# Notebook: a minibinder against VapC45 PIN like domain-containing protein

The target is the VapC45 PIN like domain-containing protein from Phytoactinopolyspora.

Target sequence: MRPEFFLDRSLGKLVAQHLRDRGWIIHRIADHYADDAQDIPDEDWIEEGISRGWSLLTKDRRIRYREWERSALTHGVMFRLSNGNLSITQMVRWLENSRTRIWDVTSHAGPEIWVVYENEVIKRWPTD

Starting binder sequence: MLTLADLEQYSLEEARAMFAGLVAIRANTPFSPEERAAFQDFVIHFLELFREYKRRHRAARRQ

The two are predicted to dock like this:
């Protein structure tokens, strides 16, 4: 079964398009909510993805520290880029570099948070 | 048919646990494709009610 991903607002339209061009199945929060999803809480984004069986993808580093957002992540996998200041080209390249592992990890029951580095993706939560 | 009135009888914590429980059932049940689609529709319906429920809880806390 091919995995599907739900991108938060931090990952723009062009990242989504480039990943789709490379065979990823991408859903954007901006495509699901009015007004470009400007006022959608992280909790709602997480719950929507979980309700649909989609893995979450973000570059927001603060999400691992917010207890409320972790409480909403009850199942499945969230992927976070380790660097929030990457160019569009860098974001796509880093995700593509770890495509096989990322796609395999989407089958995990979770809840898990995996962090995407330039050439690897590592589970960072839960610890142990 | 599940309604918002049904959900209003539960605490926020209970309603969140119900949502998590539905997702766990989906993950652990070997549904046929048709059964999976029907259950998925129910999960989406539950989330819609749960969001309205949370919105009402937020409004009540502003008092």

Every structure and every binding outcome below was computed by a model; nothing was measured.

## Arg16→Val

The first change was Arg16→Val, on the binder's second helix. In the template, Arg16 formed salt bridges with target Glu43 and Glu47.

With the binder changed by Arg16→Val, what followed for predicted binding was impairment. The template was kept. Val16 had no reliably predicted placement, so its contacts could not be read. A likely reason is charge: valine is neutral and cannot pair with the two glutamates.

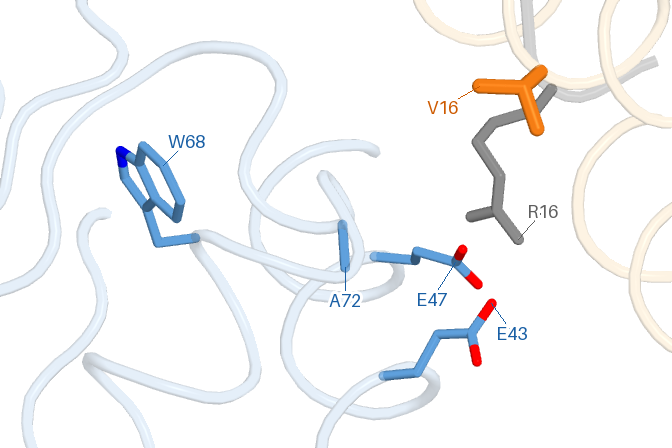
Close-up of Arg16→Val with target Glu43, Glu47, Trp68 and Ala72; the old side chain is gray, the new one orange and the target's residues blue. In every panel, a dashed line is a polar contact in that particular model; some don't hold up in repeat predictions, and the text doesn't count them.

## Leu47→Phe

The next variant carried Leu47→Phe, on the binder's third helix. Leu47 had rested against target Glu47, Glu48 and Ser51.

In the presence of Leu47→Phe, binding to the target appeared enhanced, by prediction, and Phe47 entered the template. It touched the same three residues. Elsewhere, binder Arg51 lost a hydrogen bond to the backbone of target Asp44, and Lys54 lost its packing against Glu43. The larger aromatic ring may simply have covered more of the surface.

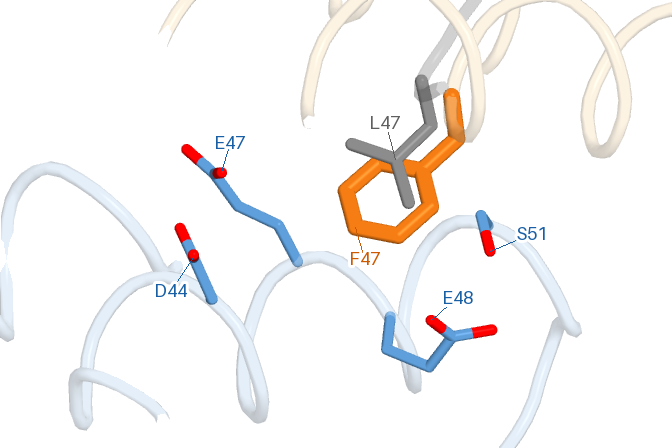
Close-up of Leu47→Phe with target Asp44, Glu47, Glu48 and Ser51.

## Arg26→Asp

Arg26, on helix 2, was changed to Asp. The arginine side chain had hydrogen-bonded to the backbone of target Ile50 and Ser51.

When we introduced Arg26→Asp, what we saw was much looser predicted binding, and Arg26 stayed. No dependable position was modelled for Asp26. Aspartate is shorter and carries the opposite charge, so it probably could not replace the arginine's contacts.

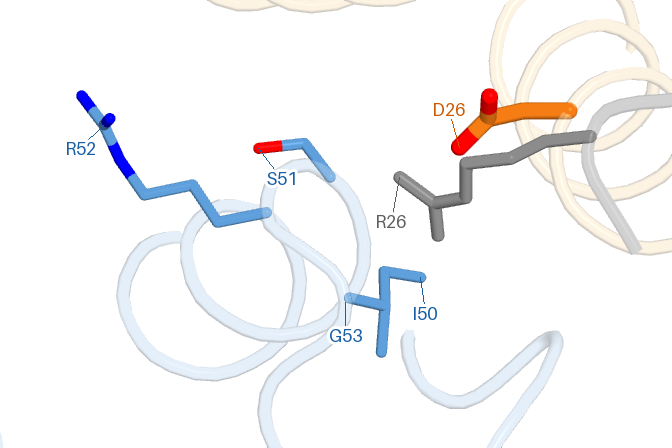
Close-up of Arg26→Asp with target Ile50, Ser51, Arg52 and Gly53.

## Val23→Asp

This variant had Val23→Asp, also on helix 2. Val23 had packed against target Ile50 and His75.

With the binder changed by Val23→Asp, what followed for predicted binding was severe impairment. The template did not change. Asp23 could not be placed with confidence. The likely problem is polarity: a charged group is poorly suited to a spot beside the hydrophobic Ile50.

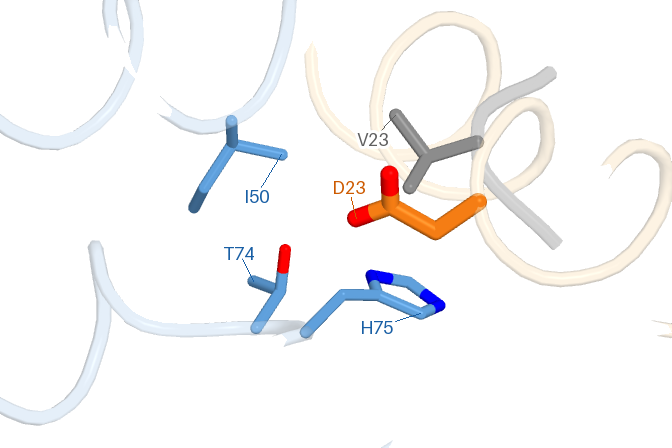
Close-up of Val23→Asp, the variant laid onto the earlier design's pose, with target Ile50, Thr74 and His75.

## Phe19→Tyr/Val43→Met

Two changes were made together. Phe19, on helix 2, had packed on target Glu47, Ile50 and Ser51; Val43, on helix 3, had packed on Ser51.

In the presence of Phe19→Tyr/Val43→Met, binding to the target appeared greatly diminished, by prediction, and neither change was kept. Neither new side chain had a trustworthy modelled position. This variant alone could not show which change did the harm.

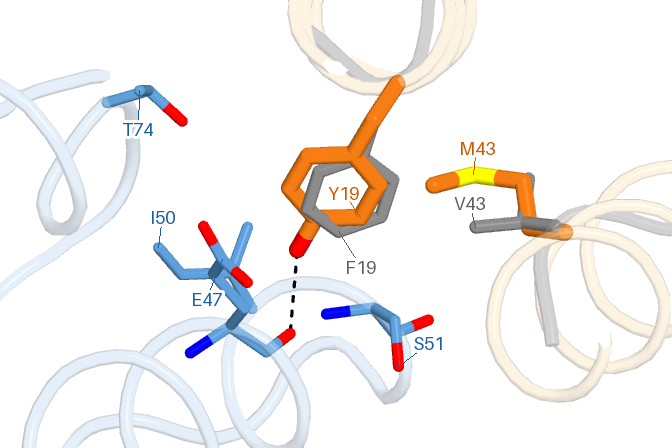
Close-up of Phe19→Tyr/Val43→Met with target Glu47, Ile50, Ser51 and Thr74.

## His57→Asp

His57→Asp lay on helix 3, where the histidine had made no steady contact with the target.

When we introduced His57→Asp, what we saw was tighter predicted binding, and Asp57 joined Phe47 in the template. The aspartate made no steady target contact either, so the contacts do not explain the gain.

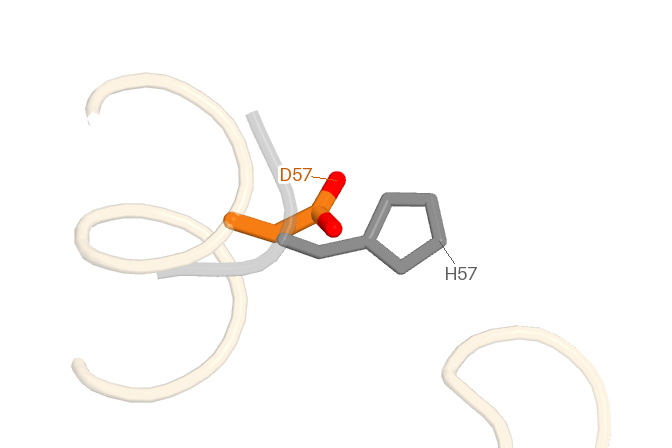
Close-up of His57→Asp, with no target residue close enough to be drawn.

## Arg16→Asn/Arg26→Asp

Two helix 2 arginines were changed at once. Arg16 still paired with target Glu43 and Glu47, and Arg26 still bonded to the backbone of Ile50 and Ser51.

With the binder changed by Arg16→Asn/Arg26→Asp, what followed for predicted binding was severe impairment, and both arginines stayed. Neither replacement was confidently placed. Arg26→Asp had already given a large loss alone, so the share due to Asn16 remains unknown.

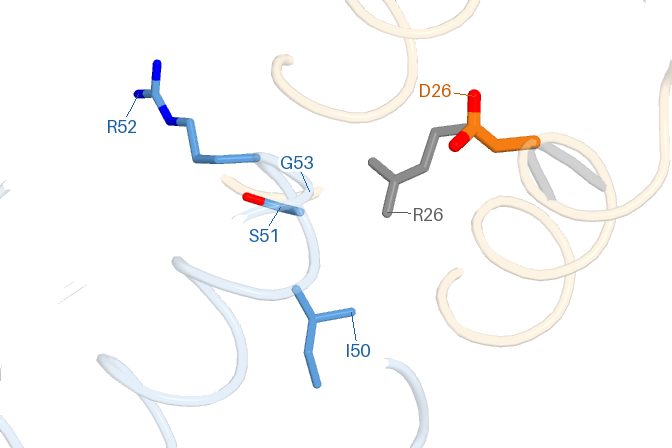
Close-up of Arg26→Asp from this variant, laid onto the earlier design's pose, with target Ile50, Ser51, Arg52 and Gly53.

## Glu48→Arg

Binder Glu48, on helix 3, was changed to Arg. The glutamate had formed a salt bridge with target Arg52.

In the presence of Glu48→Arg, binding to the target appeared essentially unaffected, by prediction. The change was not carried forward. Arg48 now sat near Arg52, like charge beside like charge, yet the prediction barely moved. The original salt bridge probably contributed little.

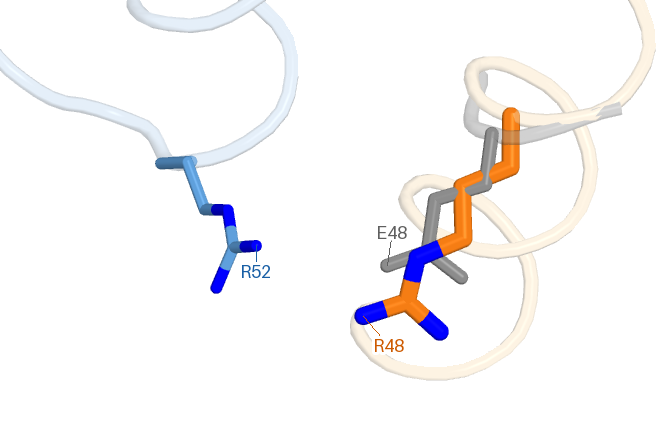
Close-up of Glu48→Arg with target Arg52.

## Arg26→Asn/Gln40→Ser

This pair altered two side chains that hydrogen-bonded to target backbone: Arg26 to Ile50 and Ser51, and Gln40, on helix 3, to Ser51.

When we introduced Arg26→Asn/Gln40→Ser, what we saw was much looser predicted binding, and the template was retained. Neither Asn26 nor Ser40 held a steady target contact. Both are shorter than the residues they replaced, which may have left them out of reach. The two effects cannot be separated.

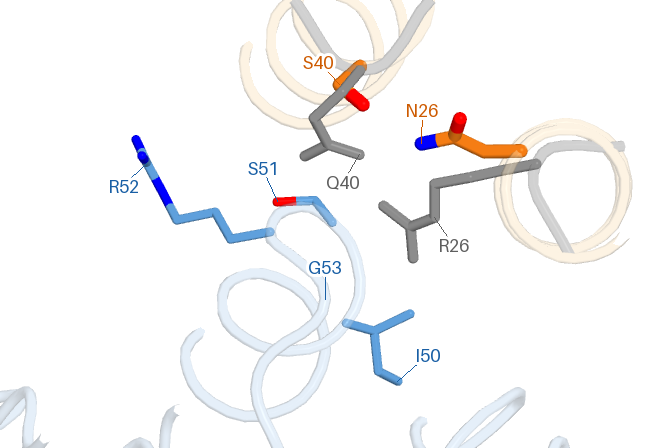
Close-up of Arg26→Asn/Gln40→Ser with target Ile50, Ser51, Arg52 and Gly53.

## Val23→Ala

Position 23 was changed again, this time to Ala. Val23 packed on target Ile50 and His75.

With the binder changed by Val23→Ala, what followed for predicted binding was impairment, and Val23 stayed. Ala23 kept His75 but lost Ile50. Binder Ala20 gained packing on Thr74, while Arg58 lost a salt bridge with Asp44. Alanine's smaller side chain probably filled the space beside Ile50 less well.

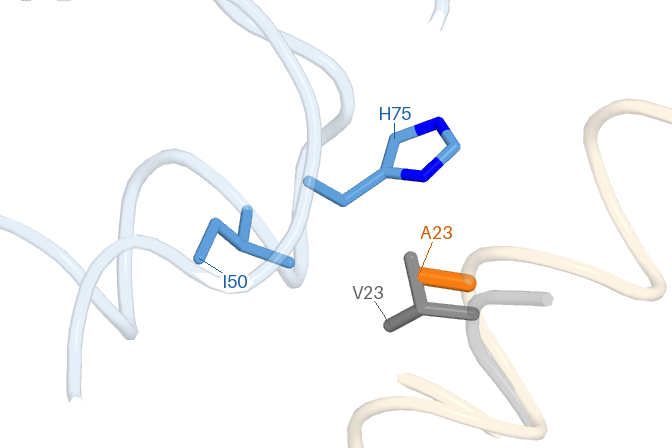
Close-up of Val23→Ala with target Ile50 and His75.

## Val43→Ser

Val43→Ser changed a helix 3 residue that packed on target Ser51.

In the presence of Val43→Ser, binding to the target appeared greatly diminished, by prediction, and Val43 remained. Ser43 had no clear modelled position. Serine is smaller and more polar than valine, so lost hydrophobic bulk is a plausible cause.

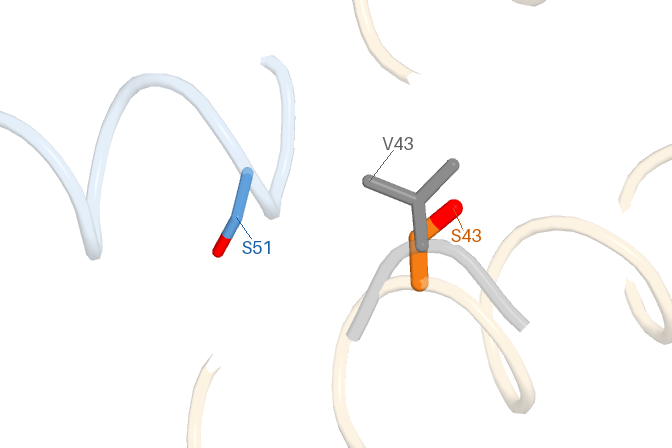
Close-up of Val43→Ser with target Ser51.

## Phe19→Tyr

Here Phe19→Tyr was tried without a partner. Phe19 still packed on target Glu47, Ile50 and Ser51.

When we introduced Phe19→Tyr, what we saw was much looser predicted binding, and Phe19 stayed. Again Tyr19 could not be placed reliably. The tyrosine alone was thus enough for a large loss, though Met43's part in the earlier pair is still unknown. The added polar hydroxyl may not suit this packed position.

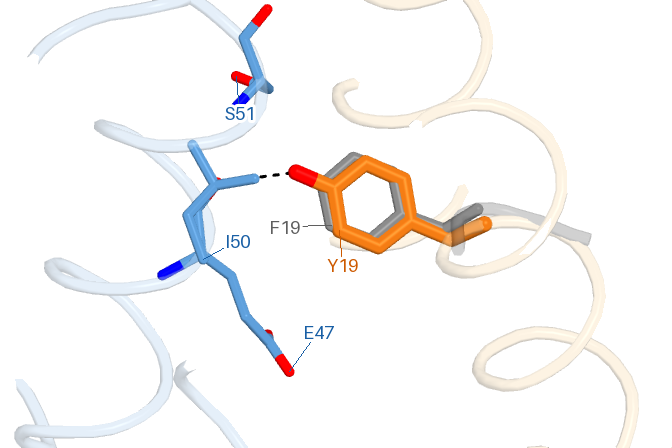
Close-up of Phe19→Tyr with target Glu47, Ile50 and Ser51.

## Ala15→Val/Phe47→Tyr

Ala15, on helix 2, had no steady target contact. Phe47, on helix 3, packed on target Glu47, Glu48 and Ser51.

With the binder changed by Ala15→Val/Phe47→Tyr, what followed for predicted binding was enhancement, and both changes entered the template. Val15 still made no steady contact. Tyr47 kept all the packing and added hydrogen bonds to Glu47 and to the backbone of Asp44. Those bonds offer a likely reason, but the pair was never split, so neither change can claim the gain.

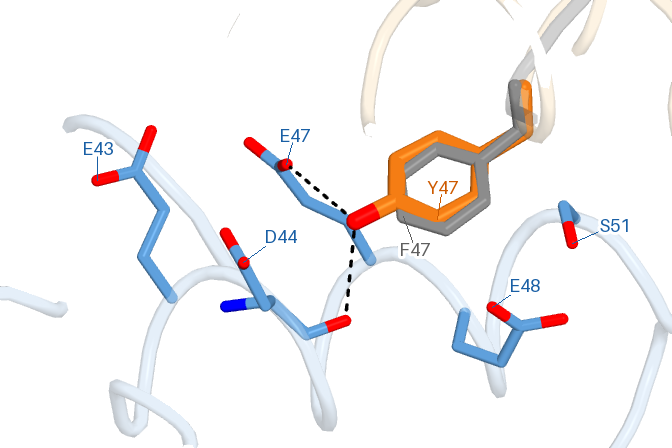
Close-up of Phe47→Tyr with target Glu43, Asp44, Glu47, Glu48 and Ser51.

## Val23→Arg/Phe50→Pro

Val23 packed on target Ile50 and His75; binder Phe50, on helix 3, made only marginal contact with target Glu47.

In the presence of Val23→Arg/Phe50→Pro, binding to the target appeared greatly diminished, by prediction, and neither change was kept. No firm placement emerged for either residue. Proline commonly disrupts helices, which may have mattered here, but the effect of Arg23 cannot be separated from it.

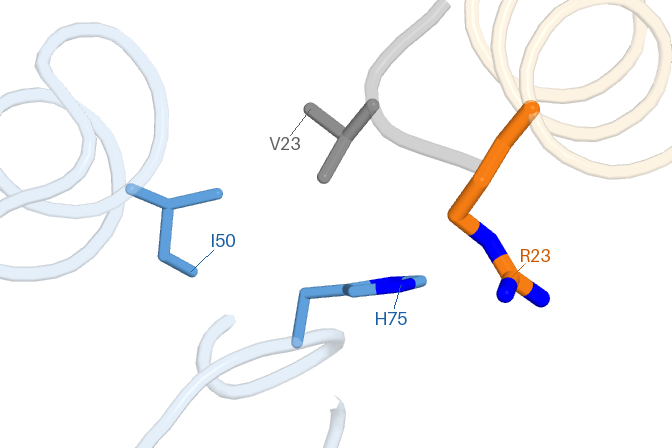
Close-up of Val23→Arg, the variant laid onto the earlier design's pose, with target Ile50 and His75.

## Ala20→Val

Ala20→Val was made on helix 2, where the alanine had no steady target contact in the current template.

When we introduced Ala20→Val, what we saw was tighter predicted binding, and Val20 was carried forward. It packed on target Thr74, and binder Arg58 gained a salt bridge with Glu43. The larger side chain probably reached a surface that alanine did not.

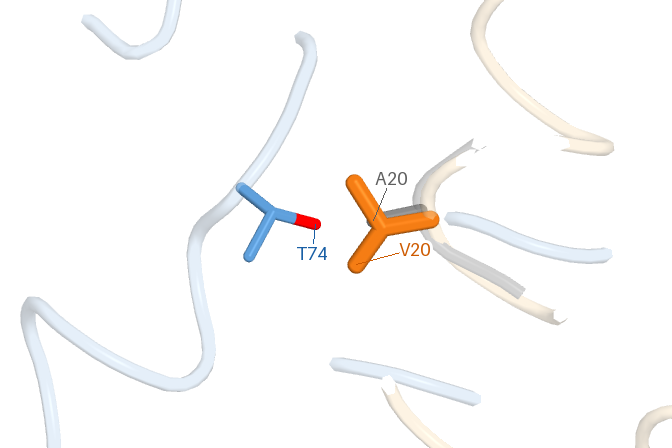
Close-up of Ala20→Val with target Thr74.

## Arg51→Glu

Binder Arg51, on helix 3, packed on target Tyr33 and Asp44 and formed a salt bridge with Asp44. It was changed to Glu.

With the binder changed by Arg51→Glu, what followed for predicted binding was severe impairment, and Arg51 stayed. Glu51 hydrogen-bonded to Tyr33 but sat near target Glu48, a like charge. Binder Phe50 gained packing on Glu47, and Lys54 on Asp44. In exchange, Tyr47 lost its hydrogen bond to Glu47, and Lys54 and Arg58 lost salt bridges with Glu43. Reversing the charge beside an acidic surface is the likely cause.

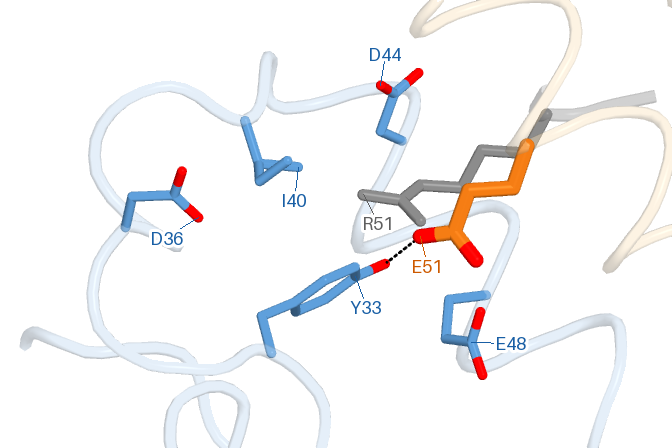
Close-up of Arg51→Glu with target Tyr33, Asp36, Ile40, Asp44 and Glu48.

## Phe19→Leu

Position 19 was changed to Leu. Phe19 packed on target Glu47, Ile50 and Ser51.

In the presence of Phe19→Leu, binding to the target appeared diminished, by prediction, and Phe19 remained. Leu19 only grazed Ser51. Gln40's hydrogen bond moved from the backbone of Ser51 to that of Arg52, and Val43 lost its packing on Ser51. Tyr47 gave up the Asp44 backbone but gained hydrogen bonds to Tyr33 and Glu48. Leucine, lacking the aromatic ring, probably covered this patch less fully.

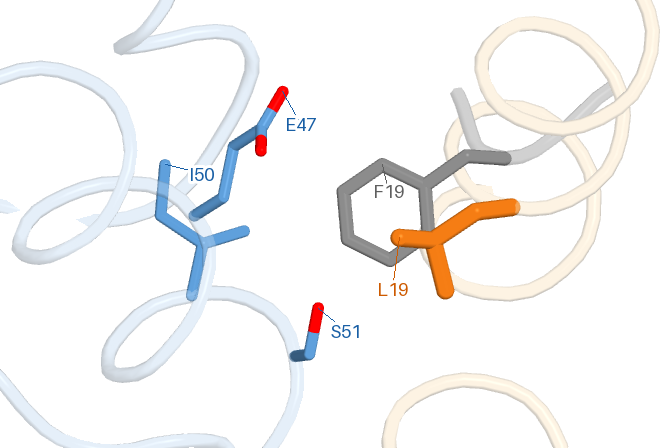
Close-up of Phe19→Leu with target Glu47, Ile50 and Ser51.

## Val43→Ile

Finally, Val43→Ile altered the helix 3 residue packed on target Ser51.

When we introduced Val43→Ile, what we saw was nearly steady predicted binding, and the change was not adopted. Ile43 still packed on Ser51, though Arg58 lost its salt bridge with Glu43. Both side chains are hydrophobic and similar in size, which may explain the small difference.

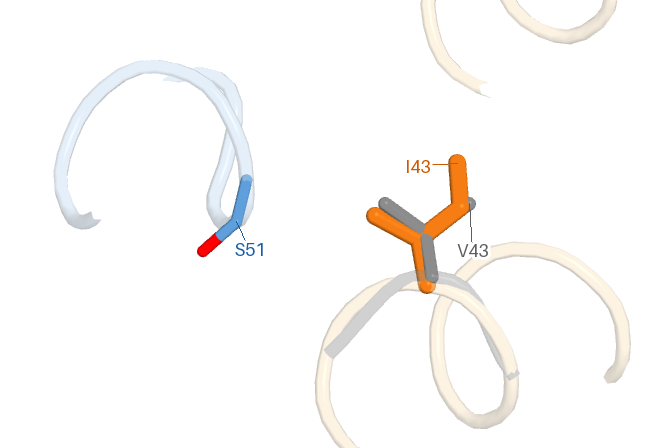
Close-up of Val43→Ile with target Ser51.

## The final design

The best design was the Ala20→Val variant, which also carried Ala15→Val, Leu47→Tyr (by way of Phe) and His57→Asp. Its binding was predicted to be far better than the starting binder's.

Final binder sequence: MLTLADLEQYSLEEVRAMFVGLVAIRANTPFSPEERAAFQDFVIHFYELFREYKRRDRAARRQ

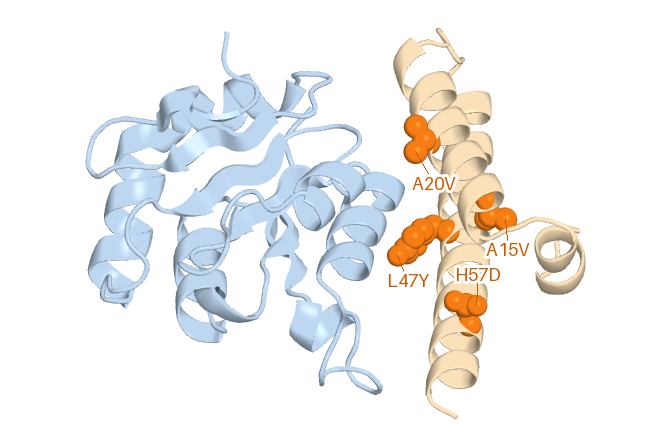
The whole final complex, with the target pale blue, the binder pale orange, and the side chains that differ from the start shown as orange spheres.

## What this target wants from a binder

The predictions favor a positively charged binder surface facing the target's acidic residues Glu43, Asp44, Glu47 and Glu48. Arg16 and Arg51 are best kept: neutral Val16 and acidic Glu51 both lowered predicted binding. Lys54 and Arg58 also form salt bridges there, but neither was tested.

Beside these charges, the predictions favor snug hydrophobic contacts. Position 19 needs phenylalanine; both tyrosine and leucine fared worse. Position 23 favors valine over the smaller alanine or charged aspartate. Position 43 accepts valine or isoleucine but not serine. At position 20, valine's reach to Thr74 accompanied a gain.

Position 47 favors an aromatic residue. Phenylalanine improved on leucine, and tyrosine, which can add hydrogen bonds, came with a further gain that it shares with Val15.

Arg26 should stay to hold the target's backbone at Ile50 and Ser51, and aspartate there should be avoided. Gln40 makes a similar contact, but its importance was tested only alongside Asn26. Position 48 tolerated a reversal of charge, and Asp57 helped for reasons the contacts do not show.